Mutating a nanobody against a Chitinophagaceae DNA-binding protein

The target is a DNA-binding protein from Chitinophagaceae, possibly a single domain of it: MCKFITVALAAMITSFSVSAQTKITPDEAAKHIGDSVIVCGKIFGGRYFDKGENKITLLNMGAAYPQSPLTIVIEEAGRKNFTLKPEEFYTDKEVCISGVIKEFKGKPQIIVAKEADIVVKK

The starting nanobody, numbered sequentially rather than by an antibody scheme: QVQLVESGGGLVQAGGSLRLSCAASGFTVTILAMAWYRQAPGKEREWVAAIITKDDKTRYADSVKGRFTISRDNAKNTVYLQMNSLKPEDTAVYYCNVVAEETSLSSGHYWGQGTQVTVSA

Modelled complex:
């Protein structure tokens, strides 16, 4: 009777990142600084700042400027890959946006690099 | 069942032309935009051109302006890319992309399988 050597070679399973994204409203953004979220709400307006050294696109989610509880930021490098002019197209639309909530000068923001992270709701 | 079917790719000499087509079917929600992306070997996928379905406004990447023309057939949900004055650096897999409204938390972006374009020197 030979020895049974069961060598269970533990396969190094690459961890699947199960992203449990919290779904929030724009008004909840300040409670989720640093979190990866899905935020759903209306875009009330936006602006493309294309003058000066640092070009940037801002969208106001949840309320109009200056009361907007969440700013959506599209940096110039990412904007070049947008099919849509975001400040024109998304105004008055209900959207869901995936991203990490950050803080800039005491206000919540999400930096959106990819157009696919902005989804227009029916 | 949503389907995007690209066609019209192939091998062409530099300075030549190709016309790509993408037929979209099975959408039960509003299509907002149709676009072309491309991916060269070892590079990230990049946007090439787009058309907004509401008003047919078009946009182009700087690298293709004046050489490529996007258009669509509004009756057939088909988008075209006319590629003129082709260069070897235009060699890539070209992907059709549709941006649509969605009824769930899906991305709202739909992709074809791609069609190969090869431009020889």
């Amino acid at each position: 009777m030979c020895k049974f050597i069961t060598v269970a070679l533990a396969a190094m399973i690459t961890s699947f990142s199960v992203s449990a994204q919290t779904k929030i409203t724009p008004d909840e953004a300040a409670k989720h600084i640093g979190d990866s979220v899905i935020v759903c709400g209306k875009i009330f307006g936006g602006r493309y700042f294309d003058k000066g050294e640092n070009k940037i696109t801002l969208l106001n989610m949840g309320a109009a400027y200056p009361q907007s509880p969440l700013t959506i930021v599209i940096e110039e490098a990412g904007r070049k890959n947008f099919t849509l002019k975001p400040e024109e197209f998304y105004t008055d639309k209900e959207v869901c946006i995936s991203g990490v909530i950050k803080e800039f000068k005491g206000k919540p923001q999400i930096i959106v690099a990819k157009e696919a992270d902005i989804v227009v709701k029916k | 069942q949503v389907q995007l079917v690209e066609s019209g790719g192939g091998l062409v000499q530099a300075g030549g032309s190709l016309r790509l087509s993408c037929a979209a079917s099975g959408f039960t929600v509003t299509i907002l935009a149709m676009a072309w992306y491309r991916q060269a070997p070892g590079k990230e996928r990049e946007w090439v051109a787009a058309i907004i379905t509401k008003d047919d406004k078009t946009r182009y990447a700087d690298s293709v302006k004046g050489r490529f023309t996007i258009s669509r057939d509004n009756a057939k949900n088909t988008v075209y890319l006319q590629m003129n004055s082709l260069k070897p650096e235009d060699t890539a897999v070209y992907y059709c992309n549709v941006v649509a409204e969605e009824t769930s938390l899906s991305s709202g972006h739909y992709w074809g399988q791609g069609t190969q374009v090869t431009v020889s020197a």

All structures and binding effects here are predictions from modelled interfaces, not measurements.

The first mutant changes serine 104 to tryptophan and leucine 105 to tyrosine in the binder's CDR3 loop. Ser104 hydrogen-bonds through the backbone to target Lys121, and Leu105 rests on target Ile38. Its predicted standing is below the incumbent, the best design so far and here the starting sequence. No reliable bound arrangement emerges. Two adjacent aromatic rings may be too bulky, though neither can be blamed individually.

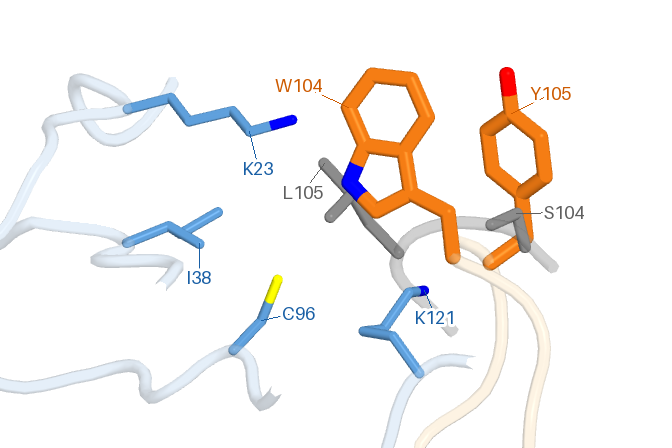
Serine 104 to tryptophan and leucine 105 to tyrosine near target Lys23, Ile38, Cys96 and Lys121, with old side chains gray, new ones orange and target residues blue. These views use one predicted model apiece and draw its polar contacts as dashes; a bond that most other predictions lack is treated as absent in the text.

Next come isoleucine 52 to threonine in CDR2 and glutamate 102 to valine in CDR3. Ile52 grazes target Leu84, while Glu102 lies against target Val119 and pairs backbones with Val120. With these mutations, predicted binding is enhanced, and both are kept. Thr52 remains marginal, but Val102 adds packing on target Lys121 and backbone hydrogen bonding with Lys122. Valine favors extended backbones and may suit this end of a target strand, although its effect is not isolated.

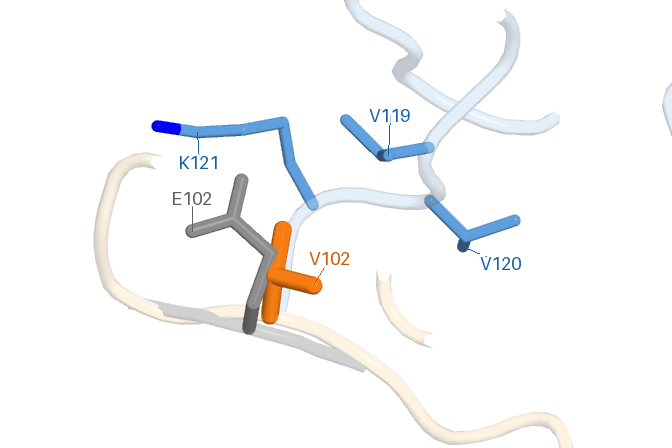
Glutamate 102 to valine beside target Val119, Val120 and Lys121.

Valine 99 to isoleucine alters a CDR3 residue that sits against target Thr83. The computed verdict is an improved binder, which becomes the incumbent. Ile99 contacts target Leu84 instead. In the binder's framework, Tyr37 trades hydrogen bonds to target Asn81 and Thr83 for packing on Thr83, and Trp47 loses a backbone hydrogen bond to Asn81. The extra carbon probably fills nonpolar space well enough to offset these losses.

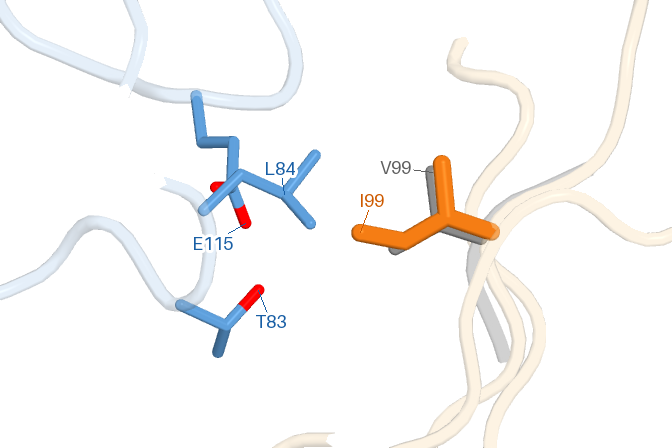
Valine 99 to isoleucine with target Thr83, Leu84 and Glu115.

Glycine 108 to aspartate adds a side chain where CDR3 only brushes target Val119. This binder is predicted to fall far short of the incumbent, and the model cannot place it with confidence. The loop may need glycine's small size or backbone freedom, and an acid could also be unwelcome near target Glu115.

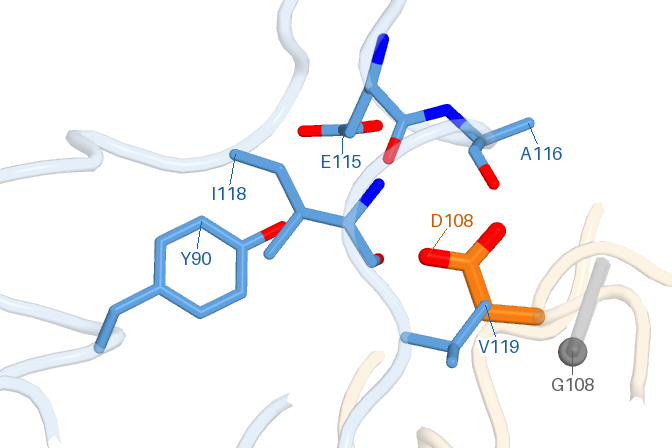
Glycine 108 to aspartate, overlaid on the earlier pose, near target Glu115, Ala116, Ile118 and Val119.

Another mutant pairs glycine 108 to aspartate with leucine 32 to methionine. Leu32, in CDR1, nestles against target Phe89 and Val120. In this model, the pair leaves the binder much worse at binding, without a dependable pose. Since Asp108 does that alone, we learn little about methionine beyond its failure to compensate.

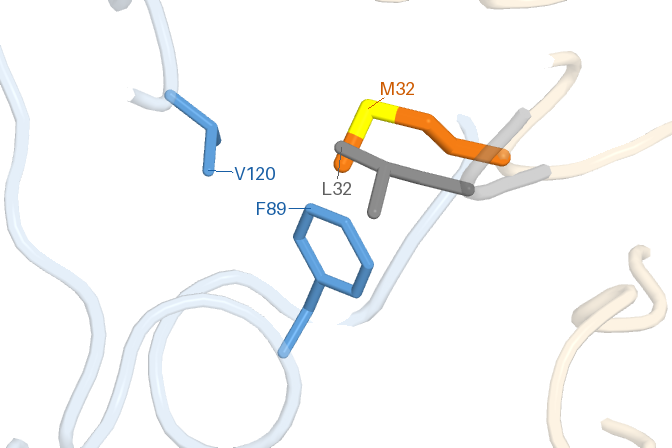
Leucine 32 to methionine beside target Phe89 and Val120.

Serine 106 to leucine enlarges another CDR3 residue that skims target Val119. With leucine introduced, predicted affinity falls steeply, and no convincing complex forms. A nonpolar neighbor does not guarantee a pocket: leucine may crowd the loop or remove a hydroxyl that supports its shape.

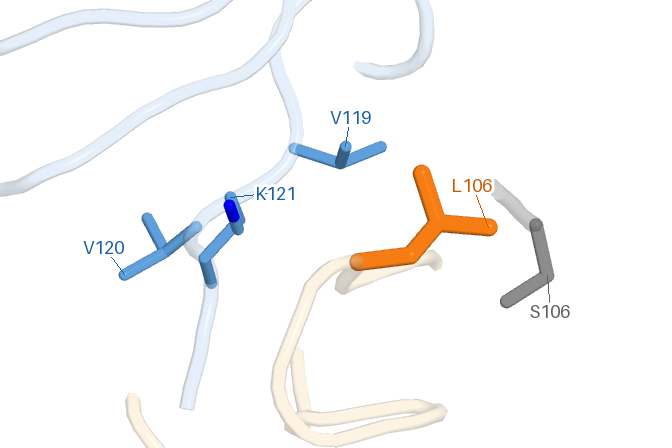
Serine 106 to leucine, overlaid on the earlier pose, near target Val119, Val120 and Lys121.

Arginine 59 to phenylalanine alters CDR2, where Arg59 hydrogen-bonds to the backbone of target Phe82 and Thr83 and lies along Thr83 and Lys85. The mutant's computed standing is far below the incumbent, and its placement is uncertain. Backbone carbonyls in a loop make good partners for arginine's hydrogen-bond donors, which a phenyl ring lacks, so the likely cost is a lost anchor.

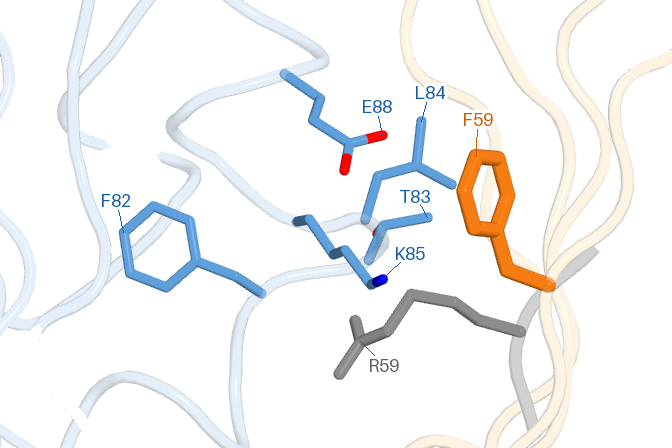
Arginine 59 to phenylalanine by target Phe82, Thr83, Leu84, Lys85 and Glu88.

Aspartate 56 to glycine comes together with serine 106 to threonine. Asp56, in CDR2, has no consistent target contact, and Ser106 only skims target Val119. In their presence, modelled binding appears enhanced, and both are carried forward. Gly56 and Thr106 touch no more than their predecessors, so contacts do not explain the gain. Either might help shape its loop, and threonine retains the small, hydroxyl-bearing character that leucine lacks.

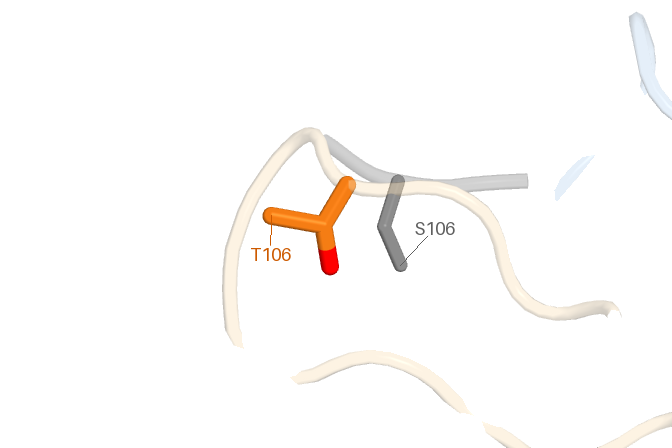
Serine 106 to threonine, with no target residue close enough to draw.

Valine 102 to tyrosine and histidine 109 to methionine both affect CDR3. Val102 packs on target Val119 and pairs backbones with Val120 and Lys122, while His109 leans on target Glu115 and Ala116. The predicted verdict is a severely impaired binder, with no trustworthy pose. Tyrosine could crowd the backbone pairing, or methionine could be a poor substitute for a polar ring beside glutamate.

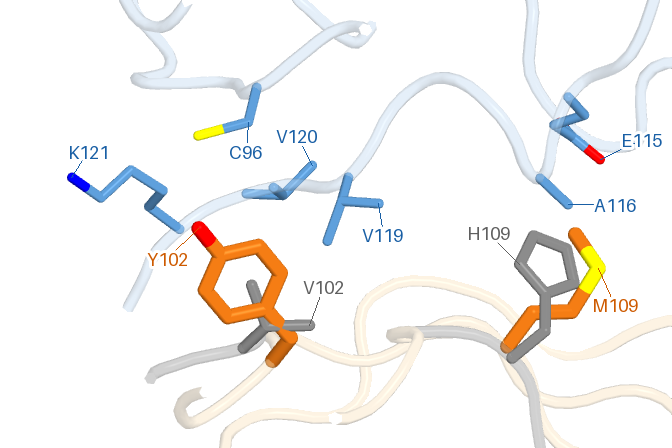
Valine 102 to tyrosine and histidine 109 to methionine near target Glu115, Ala116, Val119, Val120 and Lys121.

Arginine 59 to alanine trims the side chain that grips the backbone of target Phe82 and Thr83. This binder is expected to underperform the incumbent by a wide margin. Ala59 merely grazes target Leu84, and the binder's Ile99 loses its own contact with that leucine. A small replacement fares badly just as a large one does, suggesting that arginine's interactions are what is missed.

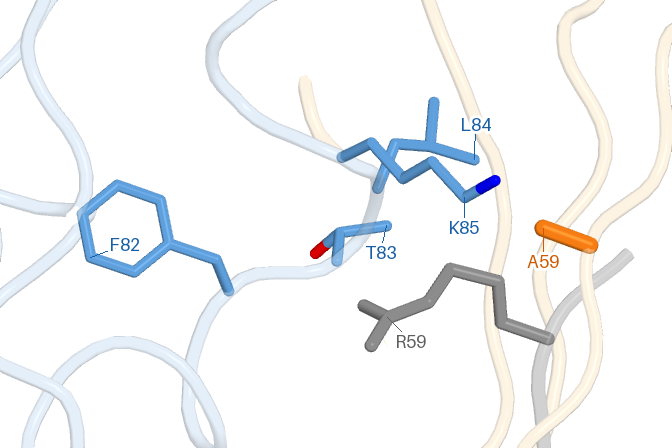
Arginine 59 to alanine by target Phe82, Thr83, Leu84 and Lys85.

Threonine 106 to serine is combined with glycine 108 to proline, at two positions that lightly touch target Val119. In this model, they leave the binder worse at binding, though less drastically than Asp108 does. Ser106 stays peripheral, Pro108 packs against target Ala116 and Val119, and the binder's His109 swaps packing on target Glu115 for a hydrogen bond. The new contacts do not account for the decline. Proline may strain the loop, or the methyl group of Thr106 may matter.

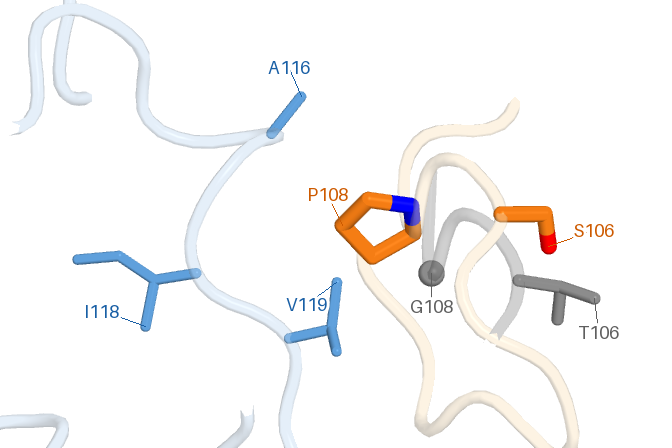
Threonine 106 to serine and glycine 108 to proline near target Ala116, Ile118 and Val119.

Arginine 59 to leucine puts a medium-sized hydrocarbon in place of the donor to the backbone of target Phe82 and Thr83. With it introduced, computed affinity drops sharply. Leu59 settles against target Leu84 and Lys85, the binder's Ile99 shifts from Leu84 to Thr83, and its Tyr37 gains a hydrogen bond to Thr83. As with phenylalanine and alanine, a nonpolar side chain apparently cannot replace arginine's hydrogen bonds.

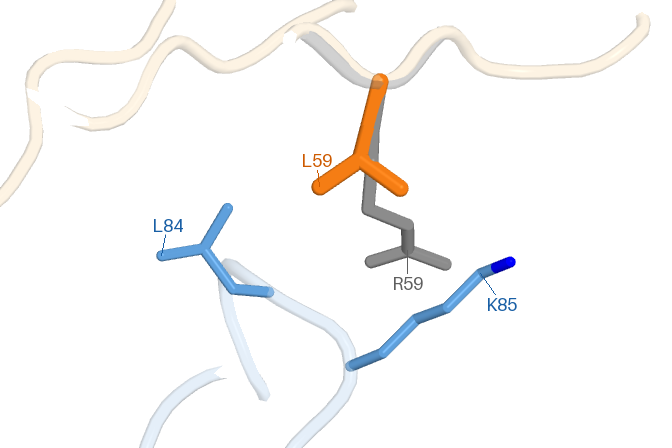
Arginine 59 to leucine beside target Leu84 and Lys85, with the old binder overlaid on the new pose.

The next mutant carries isoleucine 99 to valine and valine 102 to glutamate, both starting residues. Ile99 rests on target Leu84, and Val102 runs along target Val119, Val120 and Lys122. Its predicted standing is far below the incumbent. Val99 hardly reaches Leu84, and the binder's Lys57 loses a salt bridge with target Glu88, although Tyr37 regains its hydrogen bonds. Glu102 keeps the backbone pairing, so that pairing alone seems insufficient. Poorer nonpolar packing is a plausible cause.

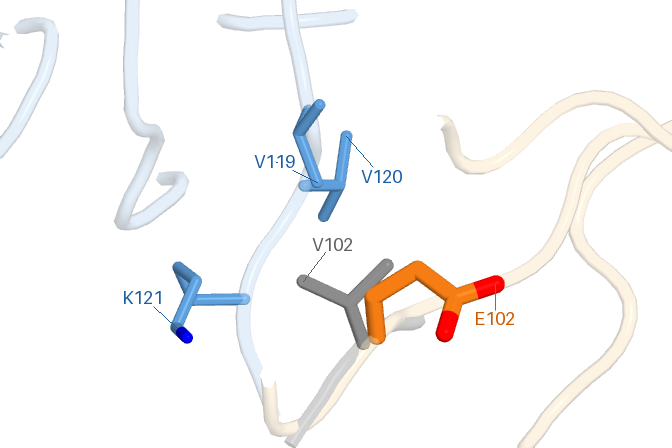
Valine 102 to glutamate beside target Val119, Val120 and Lys121.

Leucine 105 to serine and histidine 109 to proline change residues that cover, respectively, target Ile38 and Cys96 and target Glu115 and Ala116. With both present, predicted binding is greatly diminished, and the model finds no firm docking position. Serine probably leaves a hydrophobic patch uncovered, while proline may distort CDR3. Either could suffice.

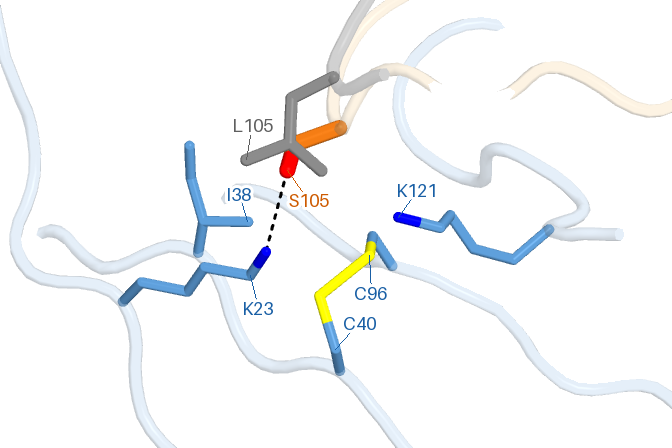
Leucine 105 to serine near target Lys23, Ile38, Cys40, Cys96 and Lys121.

Valine 29 to glycine accompanies valine 102 to glutamate. Val29, in CDR1, just reaches target Lys122, with which Val102 pairs backbones. The computed verdict is a heavily impaired binder. Gly29 makes no lasting contact, and Glu102 keeps the pairing with target Val120 but not Lys122. Target Leu84 loses the binder's Ile99 and meets its Ala33 instead. Both mutants that restore Glu102 fare poorly despite the nearby target lysines, which points toward valine, though each carries a second mutation.

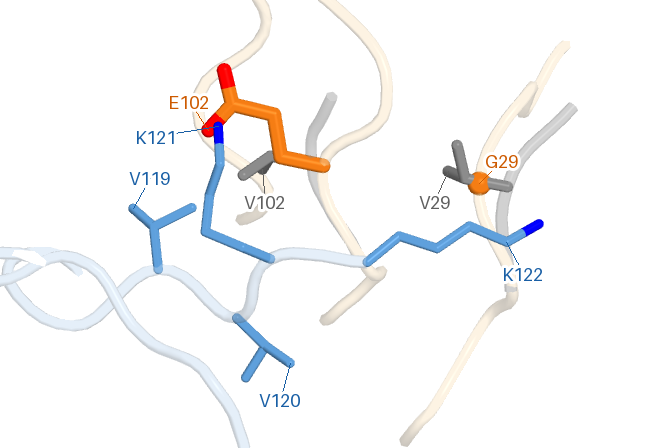
Valine 29 to glycine and valine 102 to glutamate with target Val119, Val120, Lys121 and Lys122.

Glycine 108 to glutamate places a longer acid at the CDR3 position that brushes target Val119. This binder is predicted to trail the incumbent badly and has no reliable pose. Extra reach does not solve aspartate's problem. Together with the proline mutant, this suggests a need for glycine's compactness or flexibility, with negative charge perhaps an added penalty.

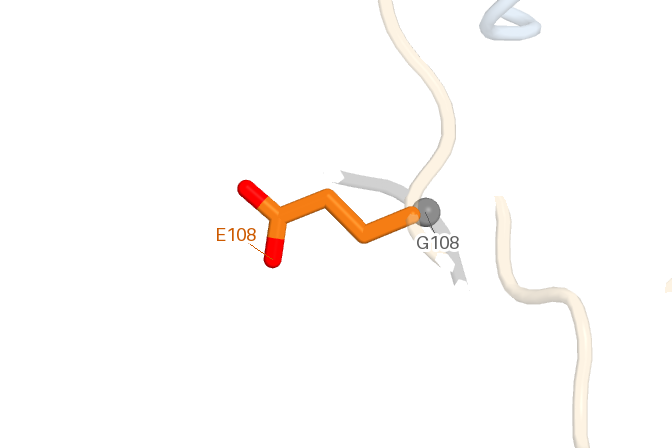
Glycine 108 to glutamate, overlaid on the earlier pose, with no target residue close enough to draw.

Leucine 32 to isoleucine moves the branch point of the side chain lying against target Phe89 and Val120. In this model, it leaves the binder better at binding, and the mutant becomes the incumbent. Ile32 keeps both contacts and adds target Leu84. The binder's Ala35 now meets target Thr83 and its Tyr37 hydrogen-bonds to Asn81 and Thr83, while its Lys57 loses the salt bridge to target Glu88. As size is unchanged, the gain probably comes from a better-shaped fit among three hydrophobic residues.

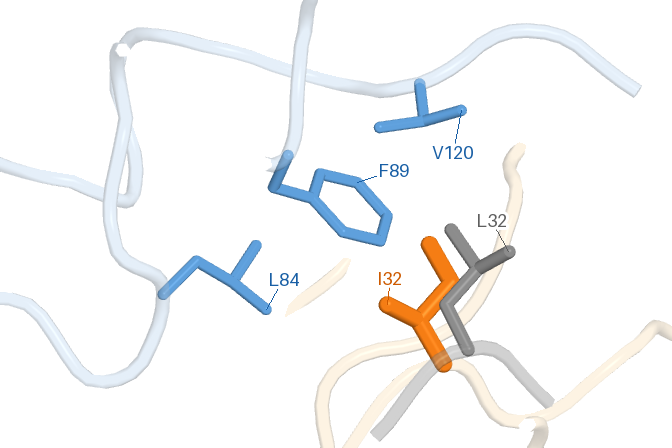
Leucine 32 to isoleucine among target Leu84, Phe89 and Val120.

Isoleucine 32 to tyrosine is paired with arginine 59 to phenylalanine. Ile32 touches target Leu84, Phe89 and Val120, and Arg59 holds the backbone of target Phe82 and Thr83. With these introduced, predicted affinity falls a long way, and no credible pose remains. Phe59 was already very damaging alone, so tyrosine cannot be judged separately.

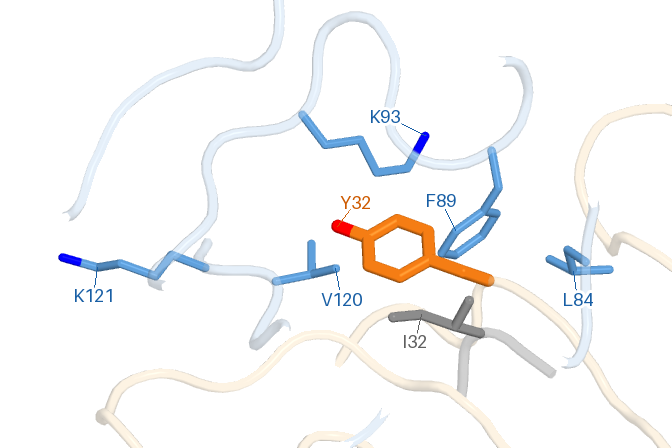
Isoleucine 32 to tyrosine near target Leu84, Phe89, Lys93, Val120 and Lys121.

The best design overall carries leucine 32 to isoleucine, isoleucine 52 to threonine, aspartate 56 to glycine, valine 99 to isoleucine, glutamate 102 to valine and serine 106 to threonine. It is predicted to bind far better than the start, with a confidently modelled interface.

Its sequence is: QVQLVESGGGLVQAGGSLRLSCAASGFTVTIIAMAWYRQAPGKEREWVAAITTKDGKTRYADSVKGRFTISRDNAKNTVYLQMNSLKPEDTAVYYCNVIAEVTSLTSGHYWGQGTQVTVSA

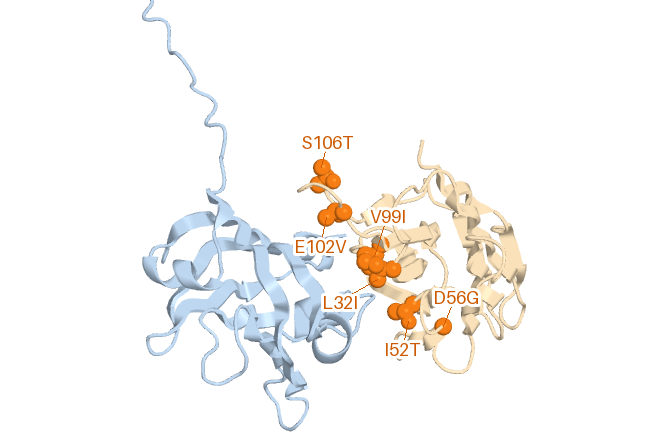
The final complex, with the target pale blue, the binder pale orange and side chains that differ from the start as orange spheres.

Against this target, the predictions favor branched hydrophobic side chains of moderate size: binder Ile32 against target Leu84, Phe89 and Val120, and binder Ile99 against target Thr83 and Leu84. They also favor Arg59 as a donor to the backbone of target Phe82 and Thr83, with the binder's Ala35, Tyr37, Trp47 and Ala50 gathered around target Asn81 and Thr83.

With less certainty, since these positions change only in pairs, they favor binder Val102 along target Val119 to Lys122, Leu105 over target Lys23, Ile38 and Cys96, and His109 against target Glu115 and Ala116. Binder positions 106 and 108 make little contact yet are sensitive, and do best with a small hydroxyl-bearing residue and glycine, respectively. The changes to avoid are nonpolar replacements for Arg59, acids at 108, leucine at 106 and, more tentatively, glutamate at 102 and aromatic bulk or proline in this stretch of CDR3.